# Side-chain swaps in a minibinder against an archaeal DUF5658 protein

Our target is a DUF5658 domain-containing protein from Archaea.

Target sequence: MGLEDFIEARKDFIKDNKNLFIFLCAATALDAVTTYIGVKIVGIDSELYAPARGAFEIFGPEIGVFGLSAAYIYASAALAGNIERFTGFSSRVAGTIFAIPKAIGAAANTVTLATAVYTIYNAGLTLPQILEYLAK

Starting binder: MKKKFKKLVEAFLEAEFDNNIFKNILEKALDDDDDDEDESPFVRLLKFALKKNGKLKDSVEDVLEAQSDFEKAVIEAVLDMVEEYADDD

This is the structural model for those sequences.
């Protein structure tokens, strides 16, 4: 087994599952953008999973968030293709498993961000109070 | 073999669902721990808003519970799909 076979399995996945790959990319991108918004609002120290936190500290949030997302897309396609080659397990099913948490993560980020904004808006705080609190 | 693979898929999905930054921000804001040394101003503002209006706290908890219930339902659906296709071996 060589590196060329590994790369070729990823290309086979993309070719065979074009619409799924587009969905994976879109879902991962939306998850990355919403995560980036969160990182910019609260900073890197709020990130709870250790590998992501390390990448954010070393490379900054832009490269950390979007670099990890690009790596996820590449690795997911490669794994889905190689799983099919070596086990026969459907690359469409494997690719779906990789895409689902990103689609749900993007939706969840949106809902919980909206909830946070709603909470602040409905707490009865004036803009000067909000700004005073954020200045601390 | 099939049981081990389903368990791996389940663990993967749970880990990915736990990596939601705004879910973690809201959970931290609901935590009564008064350690404010490293908290962002945004988390401190959320904590203040939640203390000011207890009904908002209930609403945030309801949203997080609904999200958790939805995530569990998704995991179950994915595991059913895996079982269907894993039997093709």
């Amino acid at each position: 087994m060589g590196l060329e076979d590994f790369i070729e399995a990823r290309k086979d996945f993309i070719k065979d599952n074009k619409n799924l790959f587009i969905f994976l990319c879109a879902a991962t991108a939306l998850d990355a953008v919403t995560t980036y918004i969160g990182v910019k609002i609260v900073g890197i120290d709020s990130e709870l999973y250790a590998p992501a936190r390390g990448a954010f500290e070393i490379f900054g949030p832009e490269i950390g968030v979007f670099g990890l997302s690009a790596a996820y897309i590449y690795a997911s396609a490669a794994l889905a293709g190689n799983i099919e080659r070596f086990t026969g397990f459907s690359s469409r099913v494997a690719g779906t498993i990789f895409a689902i948490p990103k689609a749900i993560g993007a939706a969840a980020n949106t809902v919980t961000l909206a909830t946070a904004v709603y909470t602040i808006y409905n707490a009865g705080l004036t803009l000067p109070q909000i700004l005073e609190y954020l200045a601390k | 073999m099939k049981k081990k693979f389903k368990k791996l898929v389940e663990a993967f999905l749970e880990a990915e669902f736990d990596n939601n930054i705004f879910k973690n921000i809201l959970e931290k804001a609901l935590d009564d721990d008064d350690d404010d040394e490293d908290e962002s101003p945004f988390v401190r503002l959320l904590k203040f808003a939640l203390k000011k209006n207890g009904k908002l706290k209930d609403s945030v908890e309801d949203v997080l519970e609904a999200q958790s219930d939805f995530e569990k339902a998704v995991i179950e659906a994915v595991l059913d799909m895996v079982e269907e296709y894993a039997d093709d071996d």

Every structure and binding outcome here is a computer prediction, not a measurement.

## N19G and V78I

We begin in the binder's first helix, where N19 rests against target Y49, and its fourth, where V78 grazes target I97 and I100. For N19G with V78I, predicted binding is steady. Glycine gives up Y49 while the longer isoleucine settles against I100, so loss and gain may cancel. The starting binder remains our working design.

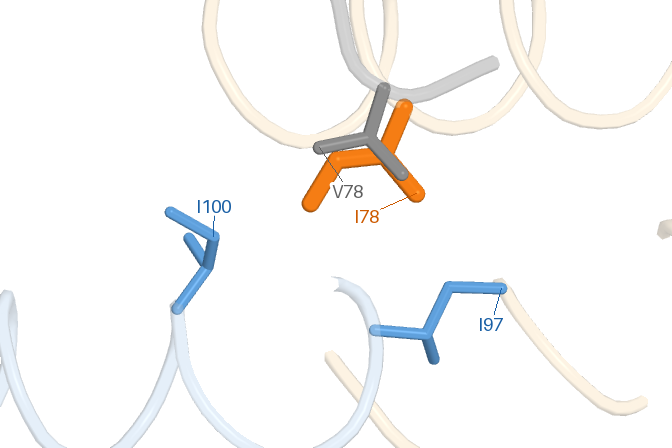
V78I beside target I97 and I100, with the old side chain gray, the new one orange and target residues blue. Only one of the repeated predictions is pictured each time, with dashes for its possible hydrogen bonds; the text follows the consensus of the predictions, so the two can differ.

## Q67V

Binder Q67, in helix 4, only brushes target A108 and T112. Judged against the working design, this candidate's modelled hold is neither firmer nor looser. Valine adds a faint touch on target V111, probably too distant for its hydrophobic surface to matter. We keep glutamine.

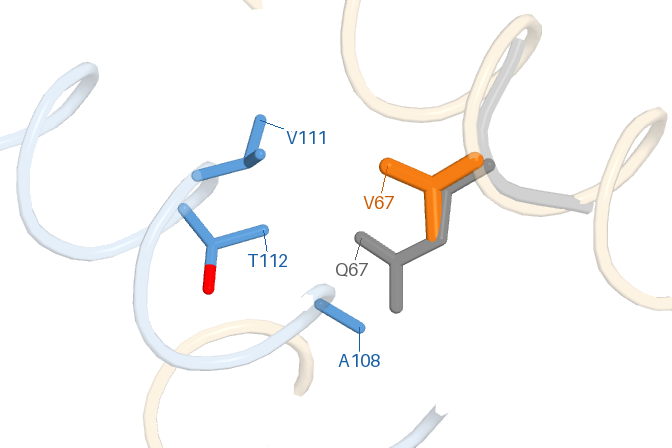
Q67V with target A108, V111 and T112.

## K23Q and F48L

In binder helix 2, K23 skims target T112; in helix 3, F48 lies against target L125 and Y133. With both swaps, predicted binding holds. Glutamine and leucine keep the same partners, suggesting that position 48 can manage without a ring. Neither swap is kept.

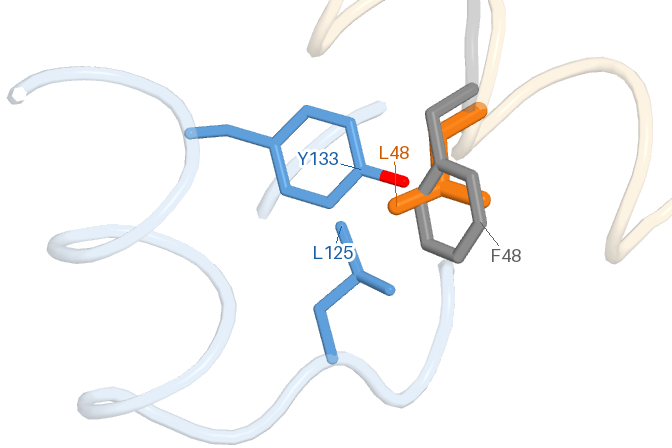
F48L with target L125 and Y133.

## F22Y and K23V

Binder F22, in helix 2, nestles among target I37, G38, I41, N109, T112 and L113, while K23 just reaches T112. This candidate should bind about as avidly as the working design. Tyrosine loses I37 and I41 but hydrogen-bonds to the backbone of target T34 and G38, and valine stays marginal. The site apparently accommodates either ring, and we move on unchanged.

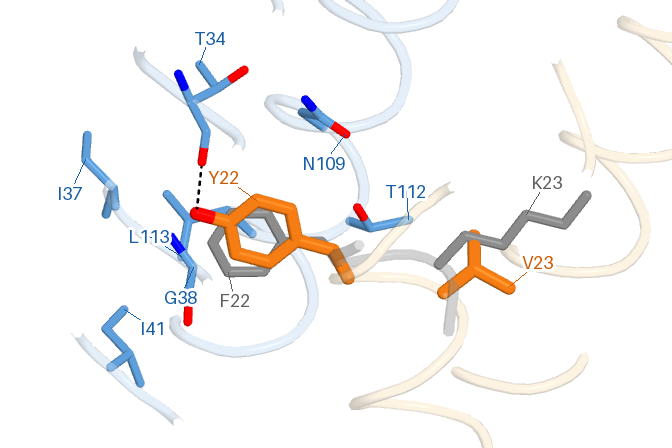
F22Y and K23V with target T34, I37, G38, I41, N109, T112 and L113.

## I21V and K52V

Binder I21, in helix 2, sits against target T35, G38 and V39. K52, in helix 3, touches target L125 and hydrogen-bonds to the backbone of A123 and G124. For this pair, predicted binding is far lower. The model cannot place the binder reliably, so we have no new contacts to trust. Valine shortens one side chain and removes the other's charged tip; either could be responsible, and both are dropped.

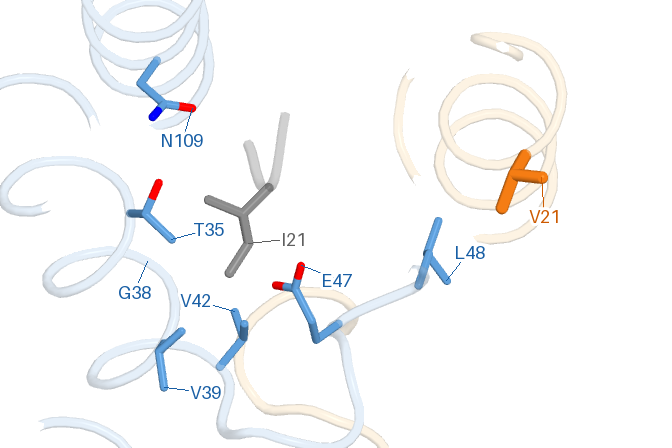
I21V, laid onto the earlier design's pose, near target T35, G38, V39 and V42.

## S59I and E83D

Binder S59 and E83 both lie in helix 4, without lasting contact with the target. Against the working design, this candidate's modelled hold is firmer. Isoleucine now reaches target Y118, while aspartate stays unengaged. Covering that aromatic ring with a hydrophobic side chain is a plausible reason, though the swaps are not separated. Both enter the working design.

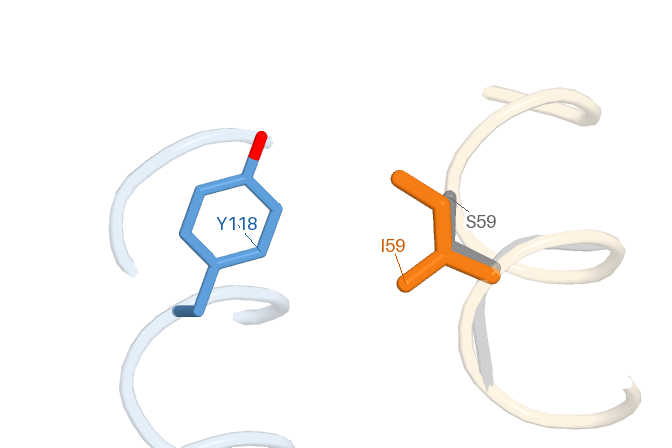
S59I with target Y118.

## F5V and I59V

Now binder F5, in helix 1, leans on target F89, and I59 on Y118. With valine at both positions, predicted binding holds. V5 lets go of F89, but V59 still meets Y118. I infer that the F89 contact is dispensable and that a smaller branched residue can serve at 59. The working design stands.

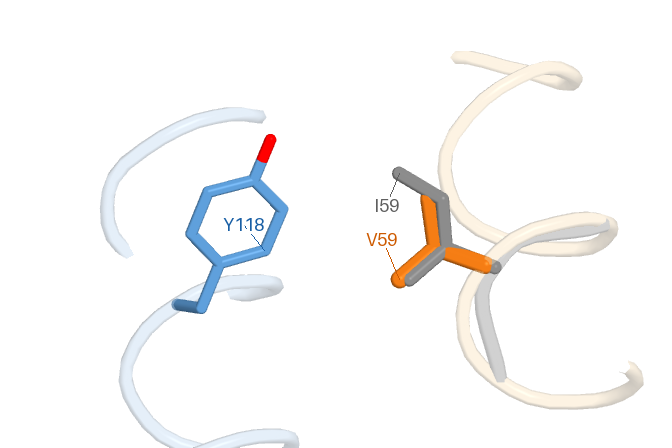
I59V with target Y118.

## I21N and I59Y

In the working design, I21 touches target T35, G38, V39 and Y49, and I59 touches Y118. The binder with both swaps should bind far less avidly. Asparagine abandons that patch and merely grazes target E47, whereas tyrosine keeps Y118 and adds T115. A polar amide in a largely nonpolar spot is my suspect, but I59Y may share the blame. We discard both.

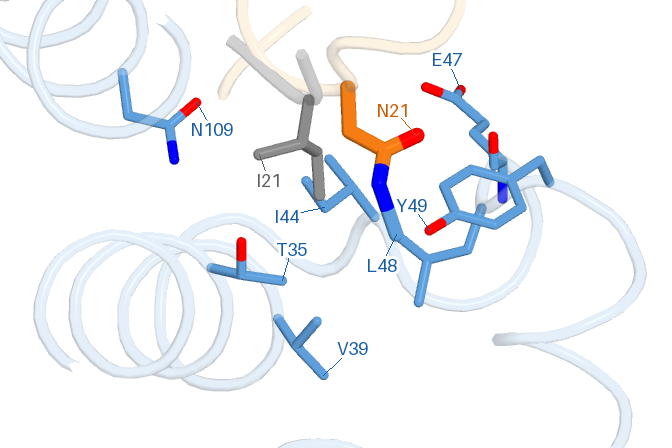
I21N near target T35, V39, E47, L48 and Y49.

## I21Y

Here I21 changes alone, from its seat against target T35, G38, V39 and Y49. For I21Y, predicted binding is lower. The ring reaches target V42 and its hydroxyl can hydrogen-bond to the G43 backbone, but T35 is lost, and binder N20 stops nestling against target N109. The new contacts apparently cannot replace isoleucine's compact fit, so isoleucine stays.

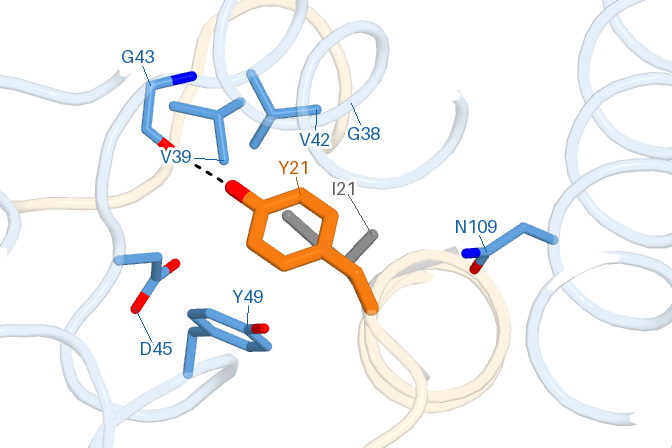
I21Y with target G38, V39, V42, G43 and Y49.

## F22L and L46M

Binder F22 fills its site between target I37, G38, I41, N109, T112 and L113, and L46, in helix 3, meets target A116, T119 and I120. This candidate's modelled hold is looser than the working design's. Methionine keeps its partners, while leucine loses I37 and I41. That points tentatively to position 22, and neither swap is kept.

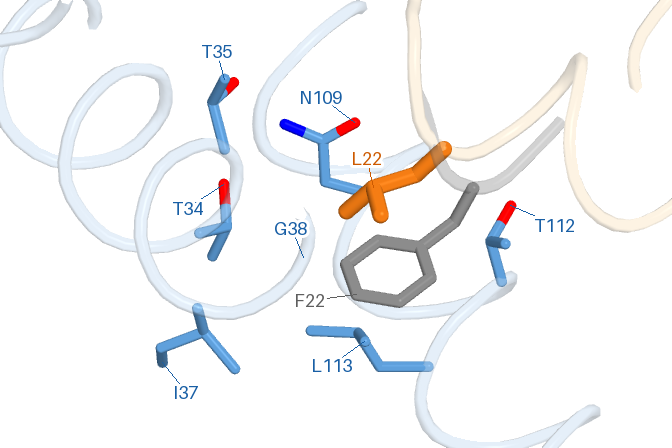
F22L near target I37, G38, N109, T112 and L113.

## L45R

Binder L45, in helix 3, is tucked against target I120, Y133 and L134. With arginine there, predicted binding worsens sharply. The new side chain only skims target I120, L125 and Y133, and binder F42 loses target V42. A charged group probably cannot settle into this greasy patch. We retain leucine.

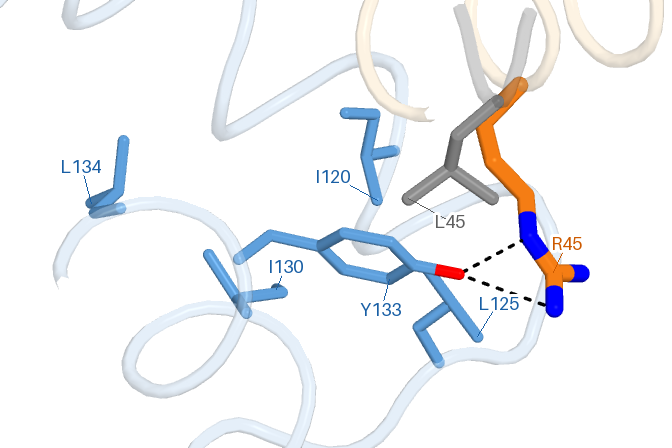
L45R with target I120, L125, I130, Y133 and L134.

## F22L alone

We return to binder F22, between the target's I37–I41 and N109–L113 stretches, leaving L46 intact. The binder with F22L should bind less avidly than the working design, so this swap needs no help from L46M to do harm. Again I37 and I41 are lost, and binder N20 slips from target A108 and N109. Since the tyrosine candidate also lost those isoleucines without penalty, the likelier need is a broad aromatic ring. Phenylalanine stays.

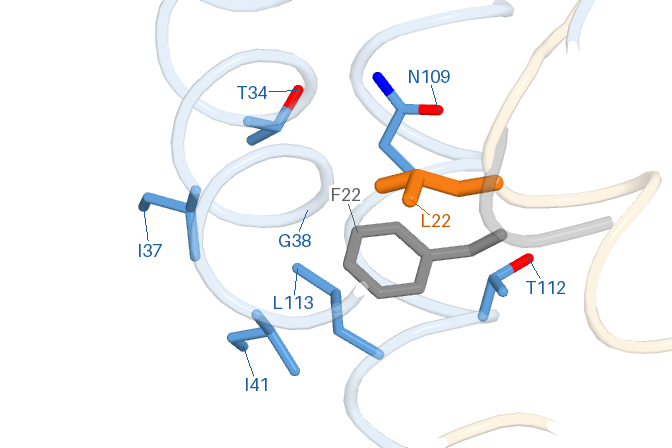
F22L with target I37, G38, I41, N109, T112 and L113.

## I21M

Again we start from binder I21 against target T35, G38, V39 and Y49. For I21M, predicted binding is far lower. Methionine keeps all but T35, and binder N20 trades its fit against target A108 and N109 for a hydrogen bond to the G105 backbone. Hydrophobicity alone seems insufficient, so isoleucine's shape may matter, although the contacts do not explain so large a drop. We reject the swap.

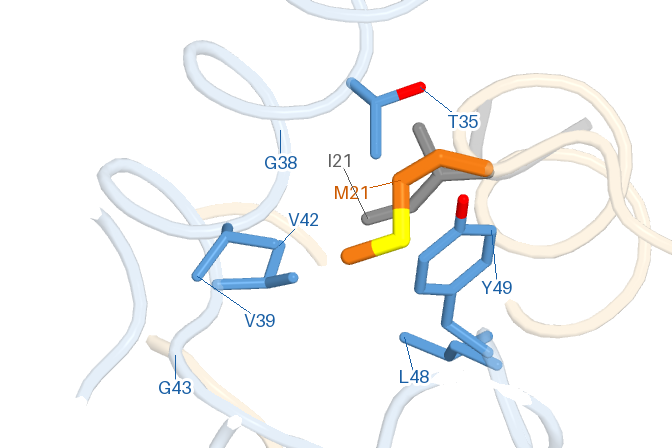
I21M near target T35, G38, V39 and Y49.

## E16Y and N20S

Binder E16, in helix 1, touches target P101 and forms a salt bridge with K102. N20, in the following loop, rests on target A108 and N109. Compared with the working design, the modelled hold is looser. Tyrosine hydrogen-bonds to target D31 and lies along P101 and K102; serine hydrogen-bonds to N109. Losing the charge pair or shrinking the loop side chain could each explain this. Both are set aside.

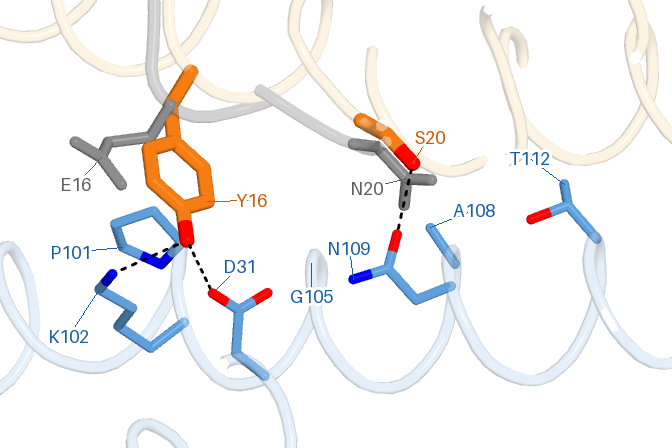
E16Y and N20S with target D31, P101, K102, A108 and N109.

## N20I

Now only N20 changes, in the loop over target A108 and N109. With N20I, predicted binding improves. Isoleucine keeps both partners and adds target G105, while the backbone of binder I21 and F22 gains hydrogen bonds to N109. Small glycine and alanine residues leave room on the target helix, and isoleucine probably fills it and steadies the loop. This swap joins the working design.

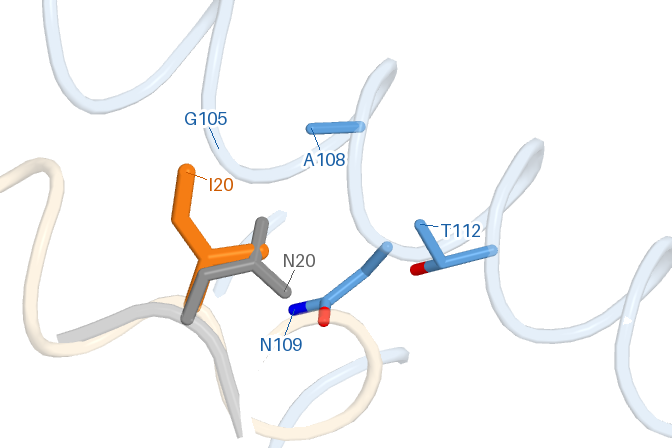
N20I with target G105, A108, N109 and T112.

## L13M

Binder L13, in helix 1, lies against target P101. The binder with L13M should bind about as avidly as the working design. Methionine keeps P101, though binder F12 loses it. Either hydrophobic side chain seems adequate here, and we keep leucine.

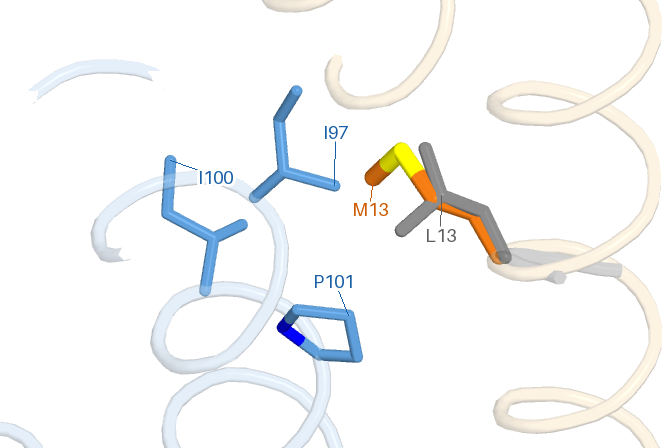
L13M near target I97, I100 and P101.

## Y85L

Binder Y85, late in helix 4, touches target F89, S90 and V93. For Y85L, predicted binding is steady. Leucine retains only V93, suggesting once more that the region around F89 contributes little. The swap is not adopted.

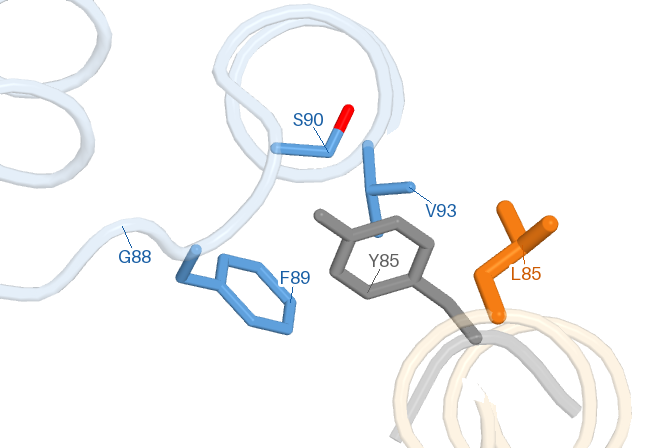
Y85L near target G88, F89, S90 and V93.

## The resulting design

Our best design carries N20I, S59I and E83D. It is predicted to bind far better than the starting binder, and its interface is modelled with confidence.

Final binder: MKKKFKKLVEAFLEAEFDNIIFKNILEKALDDDDDDEDESPFVRLLKFALKKNGKLKDIVEDVLEAQSDFEKAVIEAVLDMVDEYADDD

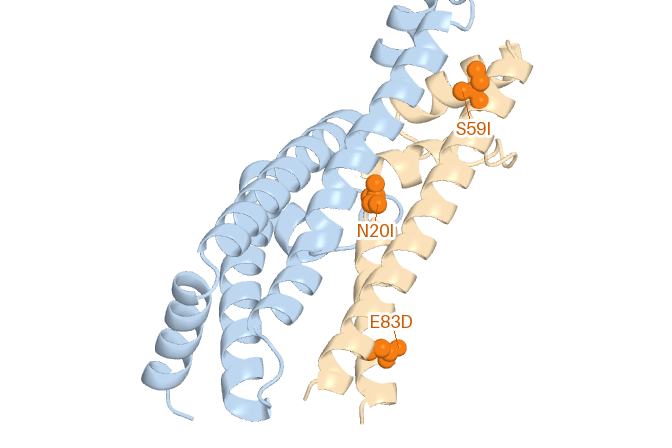
The whole final complex, target pale blue and binder pale orange, with side chains that differ from the start as orange spheres.

## What this target wants

The predictions favor a closely fitted hydrophobic run at binder positions 20 to 22: isoleucine at 20 over target G105 and A108, isoleucine at 21 against T35, G38, V39 and Y49, and an aromatic ring at 22 beside G38 and L113. They also favor leucine at binder 45, against target I120, Y133 and L134.

With less certainty, because these swaps came in pairs, they favor isoleucine or valine at binder 59 against target Y118, and keeping binder E16 and K52 for their salt bridge and backbone hydrogen bonds. Binder positions 5, 13, 23, 48, 67 and 85 look forgiving.

They argue against arginine at 45, leucine at 22 and disturbing I21, where even another hydrophobic residue is predicted to weaken binding.